Student: The target is the ribonuclease P protein component from Actinomycetota: MLGSESRLRRAGEFRDTMRQGVRAGRSCLVMHARKTELPPSRAGFIVSKAVGKAVVRNRVKRQLRHLAAAALPATPFPVDLVVRALPEASSGDLRTEFETALTACLNRLAA

The starting nanobody, numbered sequentially like the target, is: QVQLQESGGGLVQAGGSLRLSCAASGNPISNYNIGWYRQAPGKEREFVAAIFINGVLDYADSVKGRFTISRDNAKNTVYLQMNSLKPEDTAVYYCASVGLGYWGQGTQVTVSS

Structure prediction before any mutation:
Amino acid sequence: MLGSESRLRRAGEFRDTMRQGVRAGRSCLVMHARKTELPPSRAGFIVSKAVGKAVVRNRVKRQLRHLAAAALPATPFPVDLVVRALPEASSGDLRTEFETALTACLNRLAA
Amino acid sequence: QVQLQESGGGLVQAGGSLRLSCAASGNPISNYNIGWYRQAPGKEREFVAAIFINGVLDYADSVKGRFTISRDNAKNTVYLQMNSLKPEDTAVYYCASVGLGYWGQGTQVTVSS
């Protein structure tokens, strides 16, 4: 599970990541990623009502949290991620799209 | 989607060298950012080095100047050349897809003083 130290919670952190970070769009999600100075790497999620009813939104959110929990320990430098689910997230391949989006983001962040 | 298998670990004297290999199957290794991580007994797994799809290299400060990561796309393999080894480099070394959680099984490196 994604622990509290690895969660983005504040609106400013979401905005900074989306404004300053690199972006990768996919059919069922959009990922933003930004390098940070200190561990741990963290993730935040945006799952709006456009994705579906509460049961669907909670399922999508849980799936994204599981993917982030596996991913964040394997980052080579500290990052903040913001993952926004699109309406297609209810039926899409979240794993593949999360993985390819993160691969692209990390590739661009490397210096 | 990708399977990774490490090899090349072993016992070596301080000051010596080893080359680790990370062979990929199931997908071309060039599709992934590939990294080496290590875990010593009682410690958390730590980042060692990475080679990104775009060719950028990244190293932990503790290994800069001693370790070199490289990729051979024809052999579908990423290498970690470890020179000037120290006892504190003793660990199980894992290769992984950076940020994705596809891990190899690990190979033991032991550096005797």

Tutor: Every structure and outcome here is a computed prediction, with no binding measurements behind it.

Student: What happens in the first step, with Asn33Arg, Asn54Thr and Asp58Val in the binder?

Tutor: Together they are predicted to be very harmful. Originally, Asn33 in CDR1 hydrogen-bonds to the backbone of target Thr103. In CDR2, Asn54 bonds to target Asn107, and Asp58 grazes target Pro76 and Phe77. The variant cannot be placed reliably, so contacts do not reveal which edit matters.

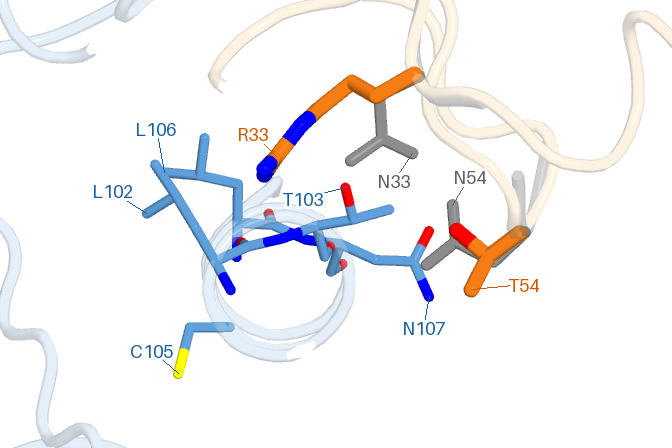
Asn33Arg and Asn54Thr overlaid on the earlier pose, with old side chains gray, new ones orange, and target residues, including Thr103 and Asn107, blue. The close-ups each come from a single predicted structure, whose polar contacts are dashed; the description keeps to bonds found in a majority of the models.

Student: What about Asn33Ser, Phe52Leu and Gly101Ser?

Tutor: These are also predicted to be very harmful, leaving the pose uncertain. Besides changing Asn33 and a lightly touching CDR3 glycine, they remove the CDR2 ring that lies against target Pro76, Leu106 and Ala110. Leucine may cover that nonpolar patch poorly, but its effect is not isolated.

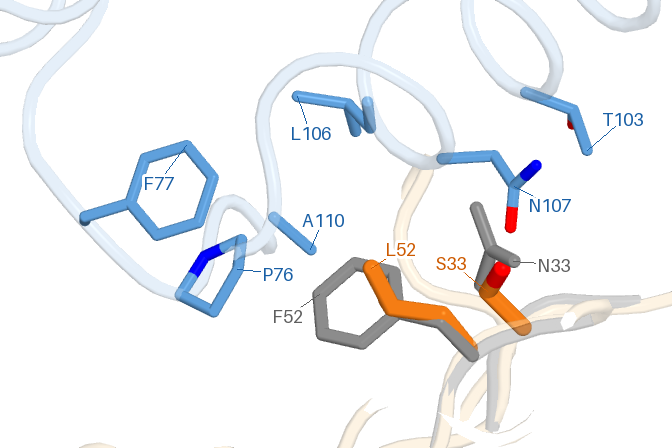
Phe52Leu and Asn33Ser overlaid on the earlier pose, near target Pro76, Thr103 and Leu106.

Student: And Gly101Leu alone?

Tutor: It is predicted to be harmless, with no real gain, so the starting design stays. Where glycine brushes target Ala70 and Ala74, leucine rests against Ala70, Ala71 and Glu99. However, binder Gly99 loses its backbone hydrogen bond to target Ala74, perhaps cancelling the benefit.

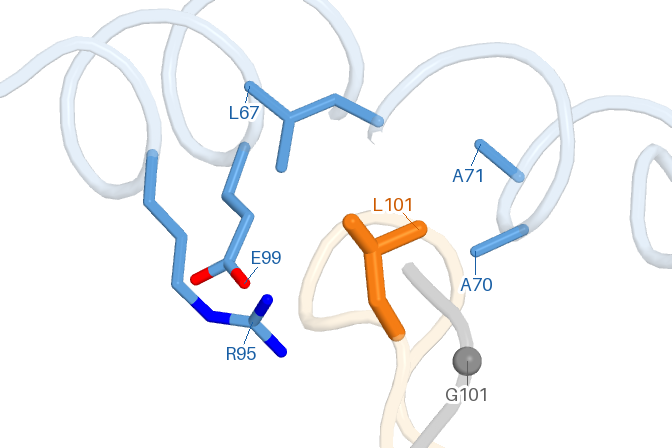
Gly101Leu beside target Ala70, Ala71 and Glu99.

Student: How does Gly101Pro compare?

Tutor: Proline is predicted to be helpful and joins the best design so far. It settles against target Ala70 while the binder's Gly99 bond survives. Its compact ring also restricts the backbone, which may steady CDR3 in a suitable shape.

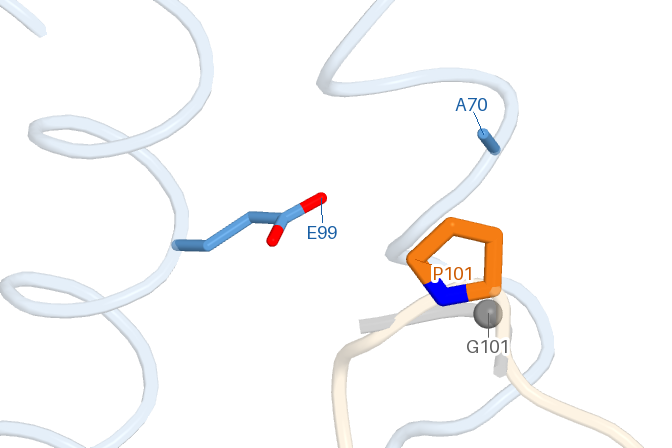
Gly101Pro with target Ala70 and Glu99.

Student: On that background, what do Ile53Val, Leu100Ile and Tyr102Phe do?

Tutor: This step is predicted to be strongly harmful. Binder residue 53 keeps its backbone bond to target Asn107, and residue 100 still touches target Glu99. Phenylalanine, lacking tyrosine's hydroxyl, loses both hydrogen bonding and packing with Glu99. That is a plausible cause, although the other edits may contribute.

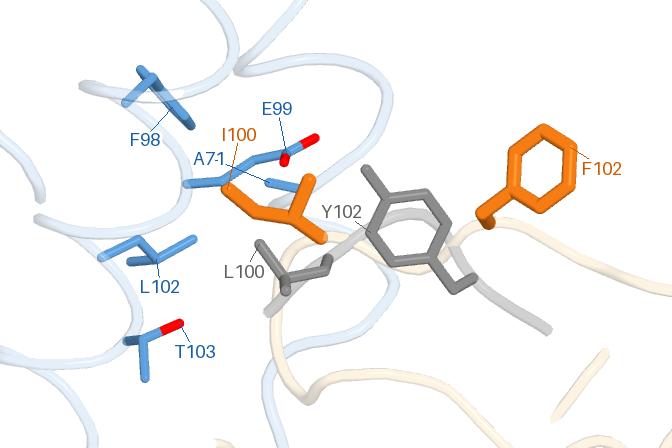
Leu100Ile and Tyr102Phe near target Glu99, Leu102 and Thr103.

Student: What does Asn33Thr do?

Tutor: It is predicted to be very harmful. Threonine bonds to target Asn107 instead of the Thr103 backbone, while binder Ile53 and Asn54 lose their hydrogen bonds to Asn107. The branched side chain may disturb the neighbouring polar network.

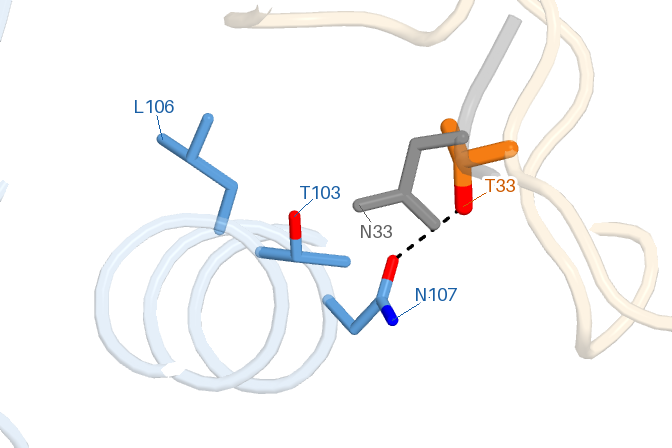
Asn33Thr beside target Thr103, Leu106 and Asn107.

Student: Suppose the edits are Asn54Ser, Val56Ile and Pro101Gly?

Tutor: That combination is predicted to be harmful. Serine still bonds to target Asn107, though without asparagine's packing, and isoleucine extends the contact with target Ala110 to Ala111. Glycine gives up proline's fit against target Ala70. Undoing that earlier gain could explain the decline, but the effects are not separated here.

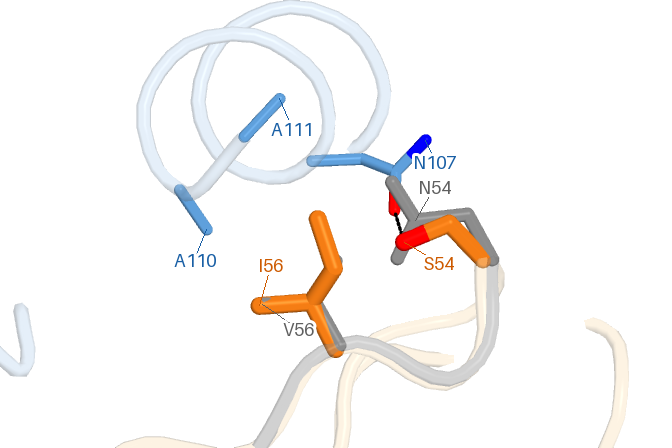
Asn54Ser and Val56Ile with target Asn107, Ala110 and Ala111.

Student: How does Leu100Tyr fare in CDR3?

Tutor: Tyrosine is predicted to be highly harmful. It meets target Glu99 as leucine does, but binder Pro101, Tyr102 and Trp103 lose their packing against target Ala70, Glu99 and Ala74, respectively. The larger ring seems to fit at its neighbours' expense.

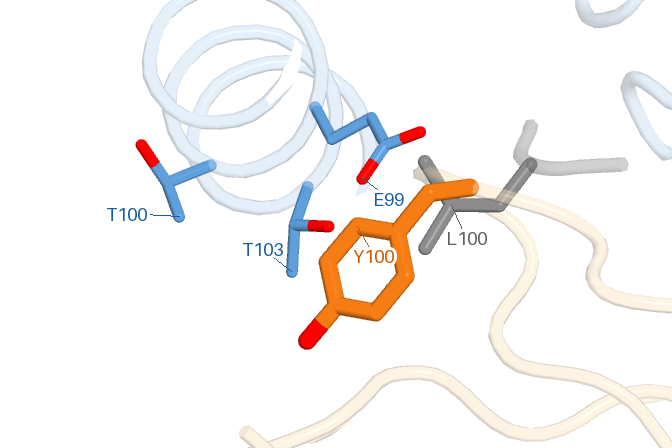
Leu100Tyr near target Glu99, Thr100 and Thr103.

Student: And Val98Ile?

Tutor: That edit is predicted to be harmful. Either side chain sits against target Pro76, so the contacts offer no explanation. Space for the extra carbon may be limited.

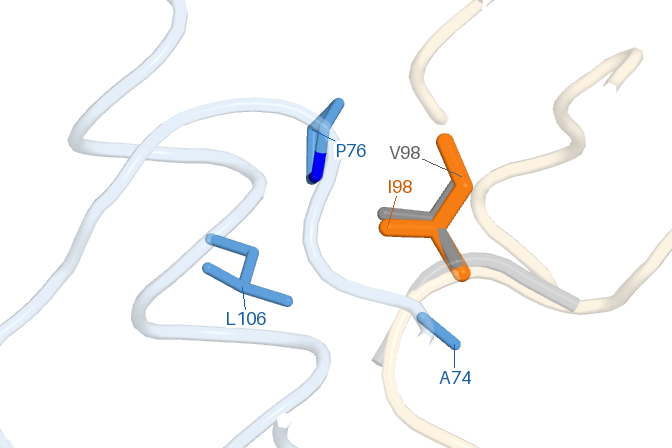
Val98Ile with target Ala74, Pro76 and Leu106.

Student: What comes of Gly99Asn?

Tutor: It is predicted to be severely harmful, and no dependable pose emerges. Glycine's backbone bonds directly to the backbone of target Ala74, a close approach that may leave little room for a side chain.

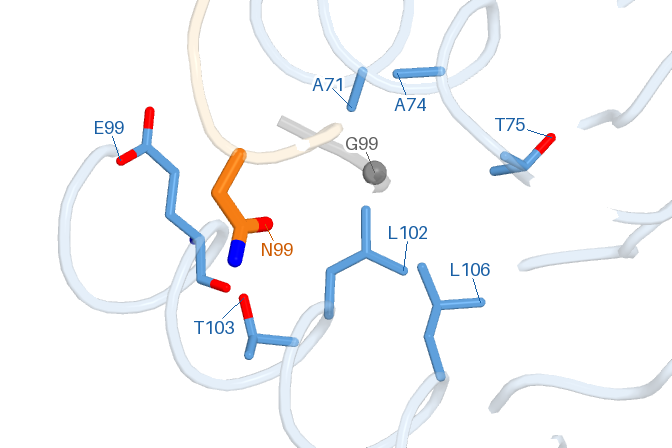
Gly99Asn overlaid on the earlier pose, near target Ala74, Leu102 and Leu106.

Student: What about Ile53Lys in CDR2?

Tutor: Lysine there is predicted to be very harmful, with no trustworthy placement of the binder. Isoleucine bonds to target Asn107 through its backbone, which lysine could also do, so that contact does not explain the result. The added charge or lost branching may matter.

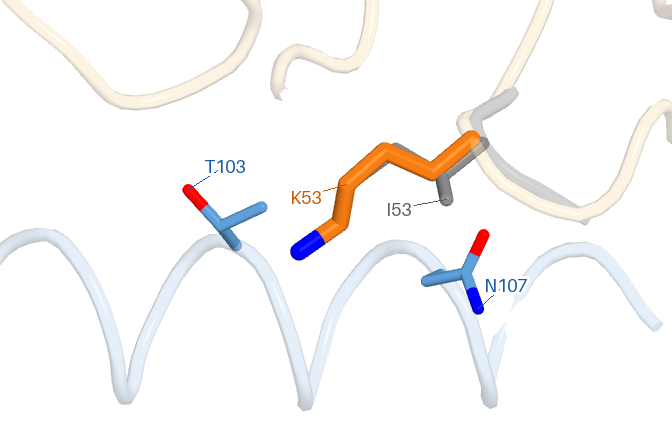
Ile53Lys overlaid on the earlier pose, beside target Thr103 and Asn107.

Student: How do Val98Leu, Leu100Thr and Pro101Leu work together?

Tutor: They are predicted to be strongly harmful. The replaced residues lie against target Pro76, Glu99 and Ala70, respectively, so much of CDR3's packing surface changes at once. The resulting pose is unresolved, and no single edit can take the blame.

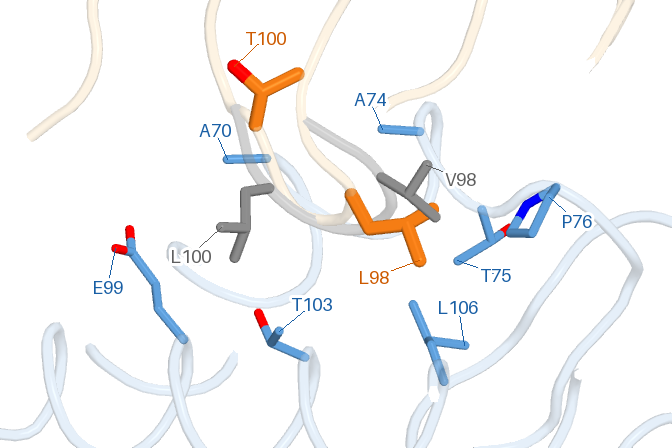
Val98Leu and Leu100Thr overlaid on the earlier pose, near target Pro76 and Glu99.

Student: What if the edit is Leu100Lys?

Tutor: It too is predicted to be very harmful. Leucine leans on target Glu99, so a salt bridge might seem within reach, yet the lysine variant finds no convincing pose. Taken with the tyrosine result, this suggests that leucine's shape matters more here than an opposite charge.

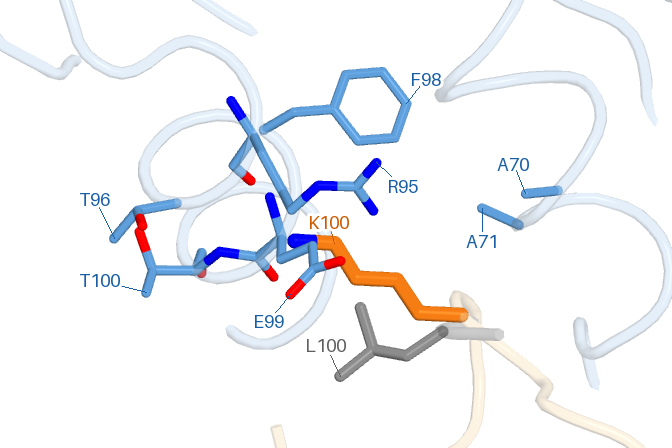
Leu100Lys overlaid on the earlier pose, near target Arg95 and Glu99.

Student: What does Asp58Tyr bring to CDR2?

Tutor: This edit is predicted to be helpful and is carried forward with Pro101. Aspartate only skims target Pro76 and Phe77, whereas tyrosine lies against Phe77 and Ala110 and hydrogen-bonds to target Lys35. Meanwhile, binder Asn33 switches from target Thr103 to Asn107, and the backbones of binder Ile53 and Asn54 release Asn107. Better coverage of nonpolar surface may outweigh those losses.

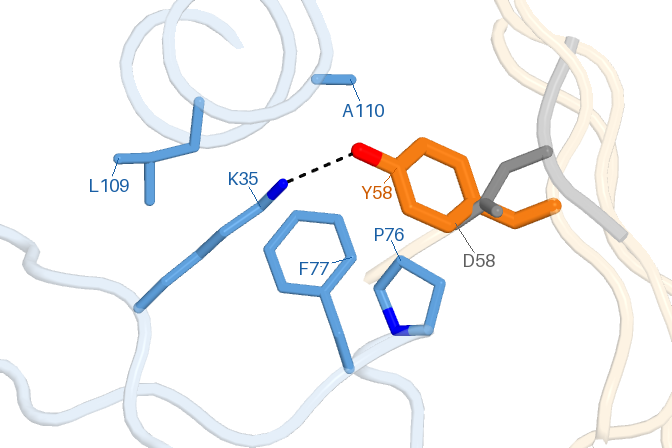
Asp58Tyr with target Lys35, Phe77 and Ala110.

Student: From there, what does Gly99Leu do?

Tutor: It is predicted to be very harmful. Leucine reaches target Glu99, Leu102 and Thr103, but the backbone bond to Ala74 disappears and the binder shifts. Binder Pro101 and Tyr102 also lose their hold on target Ala70 and Glu99. As with asparagine, a side chain here appears to obstruct the close fit.

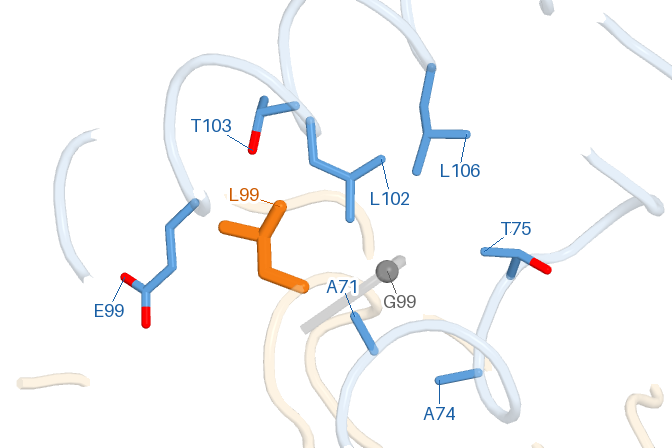
Gly99Leu among target Ala74, Glu99, Leu102 and Thr103.

Student: And Asn33Ser by itself?

Tutor: Serine is predicted to be harmless but no improvement, so asparagine stays. The bond to target Asn107 goes, and other contacts reshuffle: binder Tyr58, for example, trades target Lys35 and Ala110 for Pro76. The contrast with threonine may reflect serine's smaller size, or the changed background, which already lacks the CDR2 bonds that threonine disrupts.

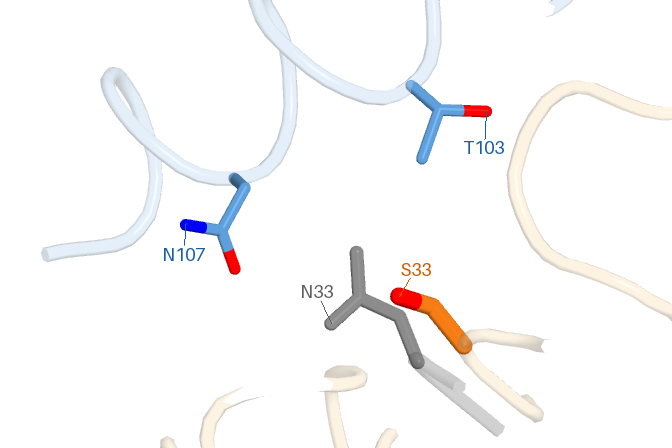
Asn33Ser near target Thr103 and Asn107.

Student: What happens with Asn31Ser, Asn54His and Tyr58Ile?

Tutor: The set is predicted to be helpful, giving a new best design so far. Binder residue 31 has no stable contact before or after. Asn54 has none by this stage either, but histidine bonds to the backbone of target Asn107 and rests against Ala110 and Ala111. Isoleucine gives up target Lys35 and Ala110 while covering Pro76 and Phe77. The CDR2 edits look the likelier contributors, though neither is isolated.

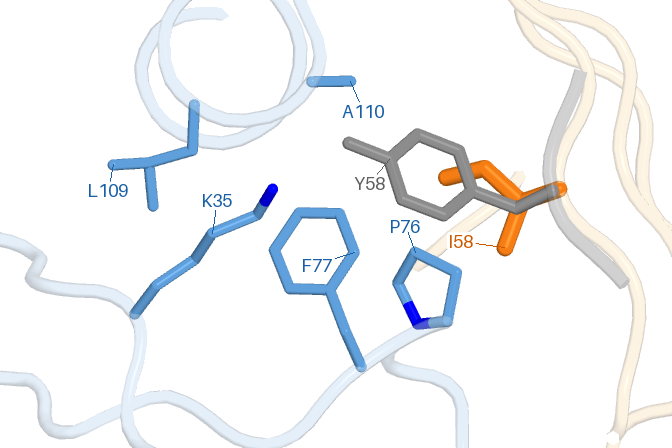
Tyr58Ile with target Lys35, Pro76 and Phe77.

Student: How about Phe52Tyr?

Tutor: Adding that hydroxyl is predicted to be very harmful. Phenylalanine nestles between target Pro76 and the helix bearing Leu106, Asn107 and Ala110. With tyrosine, the binder sits differently, and the ring meets target Pro76, Phe77 and Pro78 instead. The original, largely nonpolar site may not accommodate a hydroxyl.

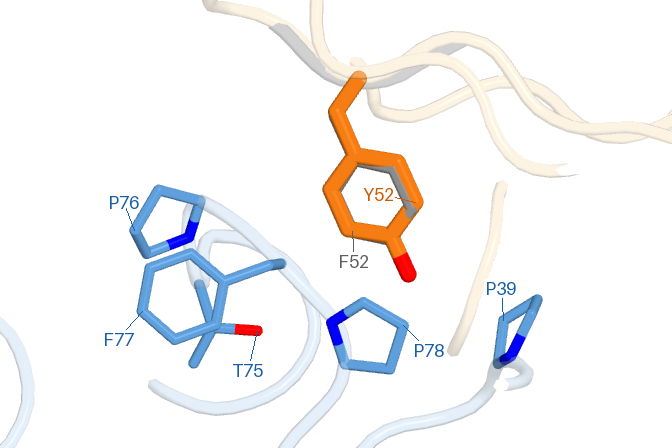
Phe52Tyr near target Pro76, Phe77 and Pro78, with the old binder overlaid on the new pose.

Student: Which design is best overall?

Tutor: The one carrying Asn31Ser, Asn54His, Asp58Ile and Gly101Pro relative to the start. It is predicted to be far better, with a confidently modelled interface: QVQLQESGGGLVQAGGSLRLSCAASGNPISSYNIGWYRQAPGKEREFVAAIFIHGVLIYADSVKGRFTISRDNAKNTVYLQMNSLKPEDTAVYYCASVGLPYWGQGTQVTVSS

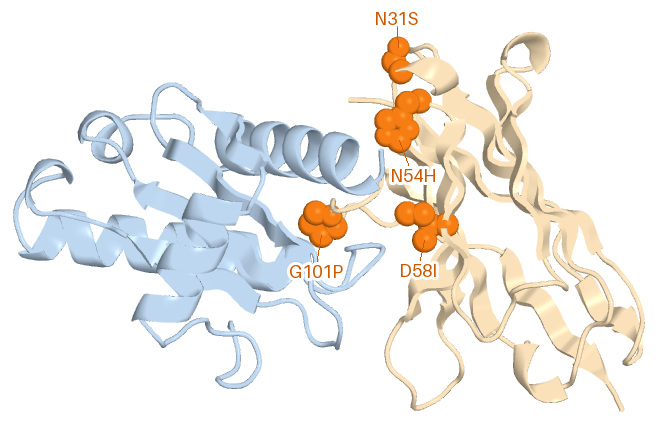
The final complex, with the target pale blue, the binder pale orange and side chains that differ from the start as orange spheres.

Student: So what does this target want from a binder?

Tutor: The predictions favor snug, mostly nonpolar coverage of its loop and adjoining helices. Binder Phe47, Phe52, Ile58 and Val98 gather around target Pro76, and tyrosine or isoleucine appears to suit position 58 better than aspartate. Framework Tyr37 and Trp103 meet target Ala74, while binder Pro101 and Val56 cover target Ala70 and Ala110.

They also favor well-placed hydrogen bonds: from binder Gly99 and Tyr37 to the target's Ala74 backbone, from His54 to its Asn107 backbone, and from Tyr102 to its Glu99. Binder position 33 accepts asparagine or, in the background tried, serine.

The predictions argue against side chains at binder position 99, extra bulk at 98, tyrosine or lysine replacing Leu100, lysine at 53 and a hydroxyl at 52. New contacts seem most useful when they leave the existing CDR3 fit and the seat of Phe52 intact.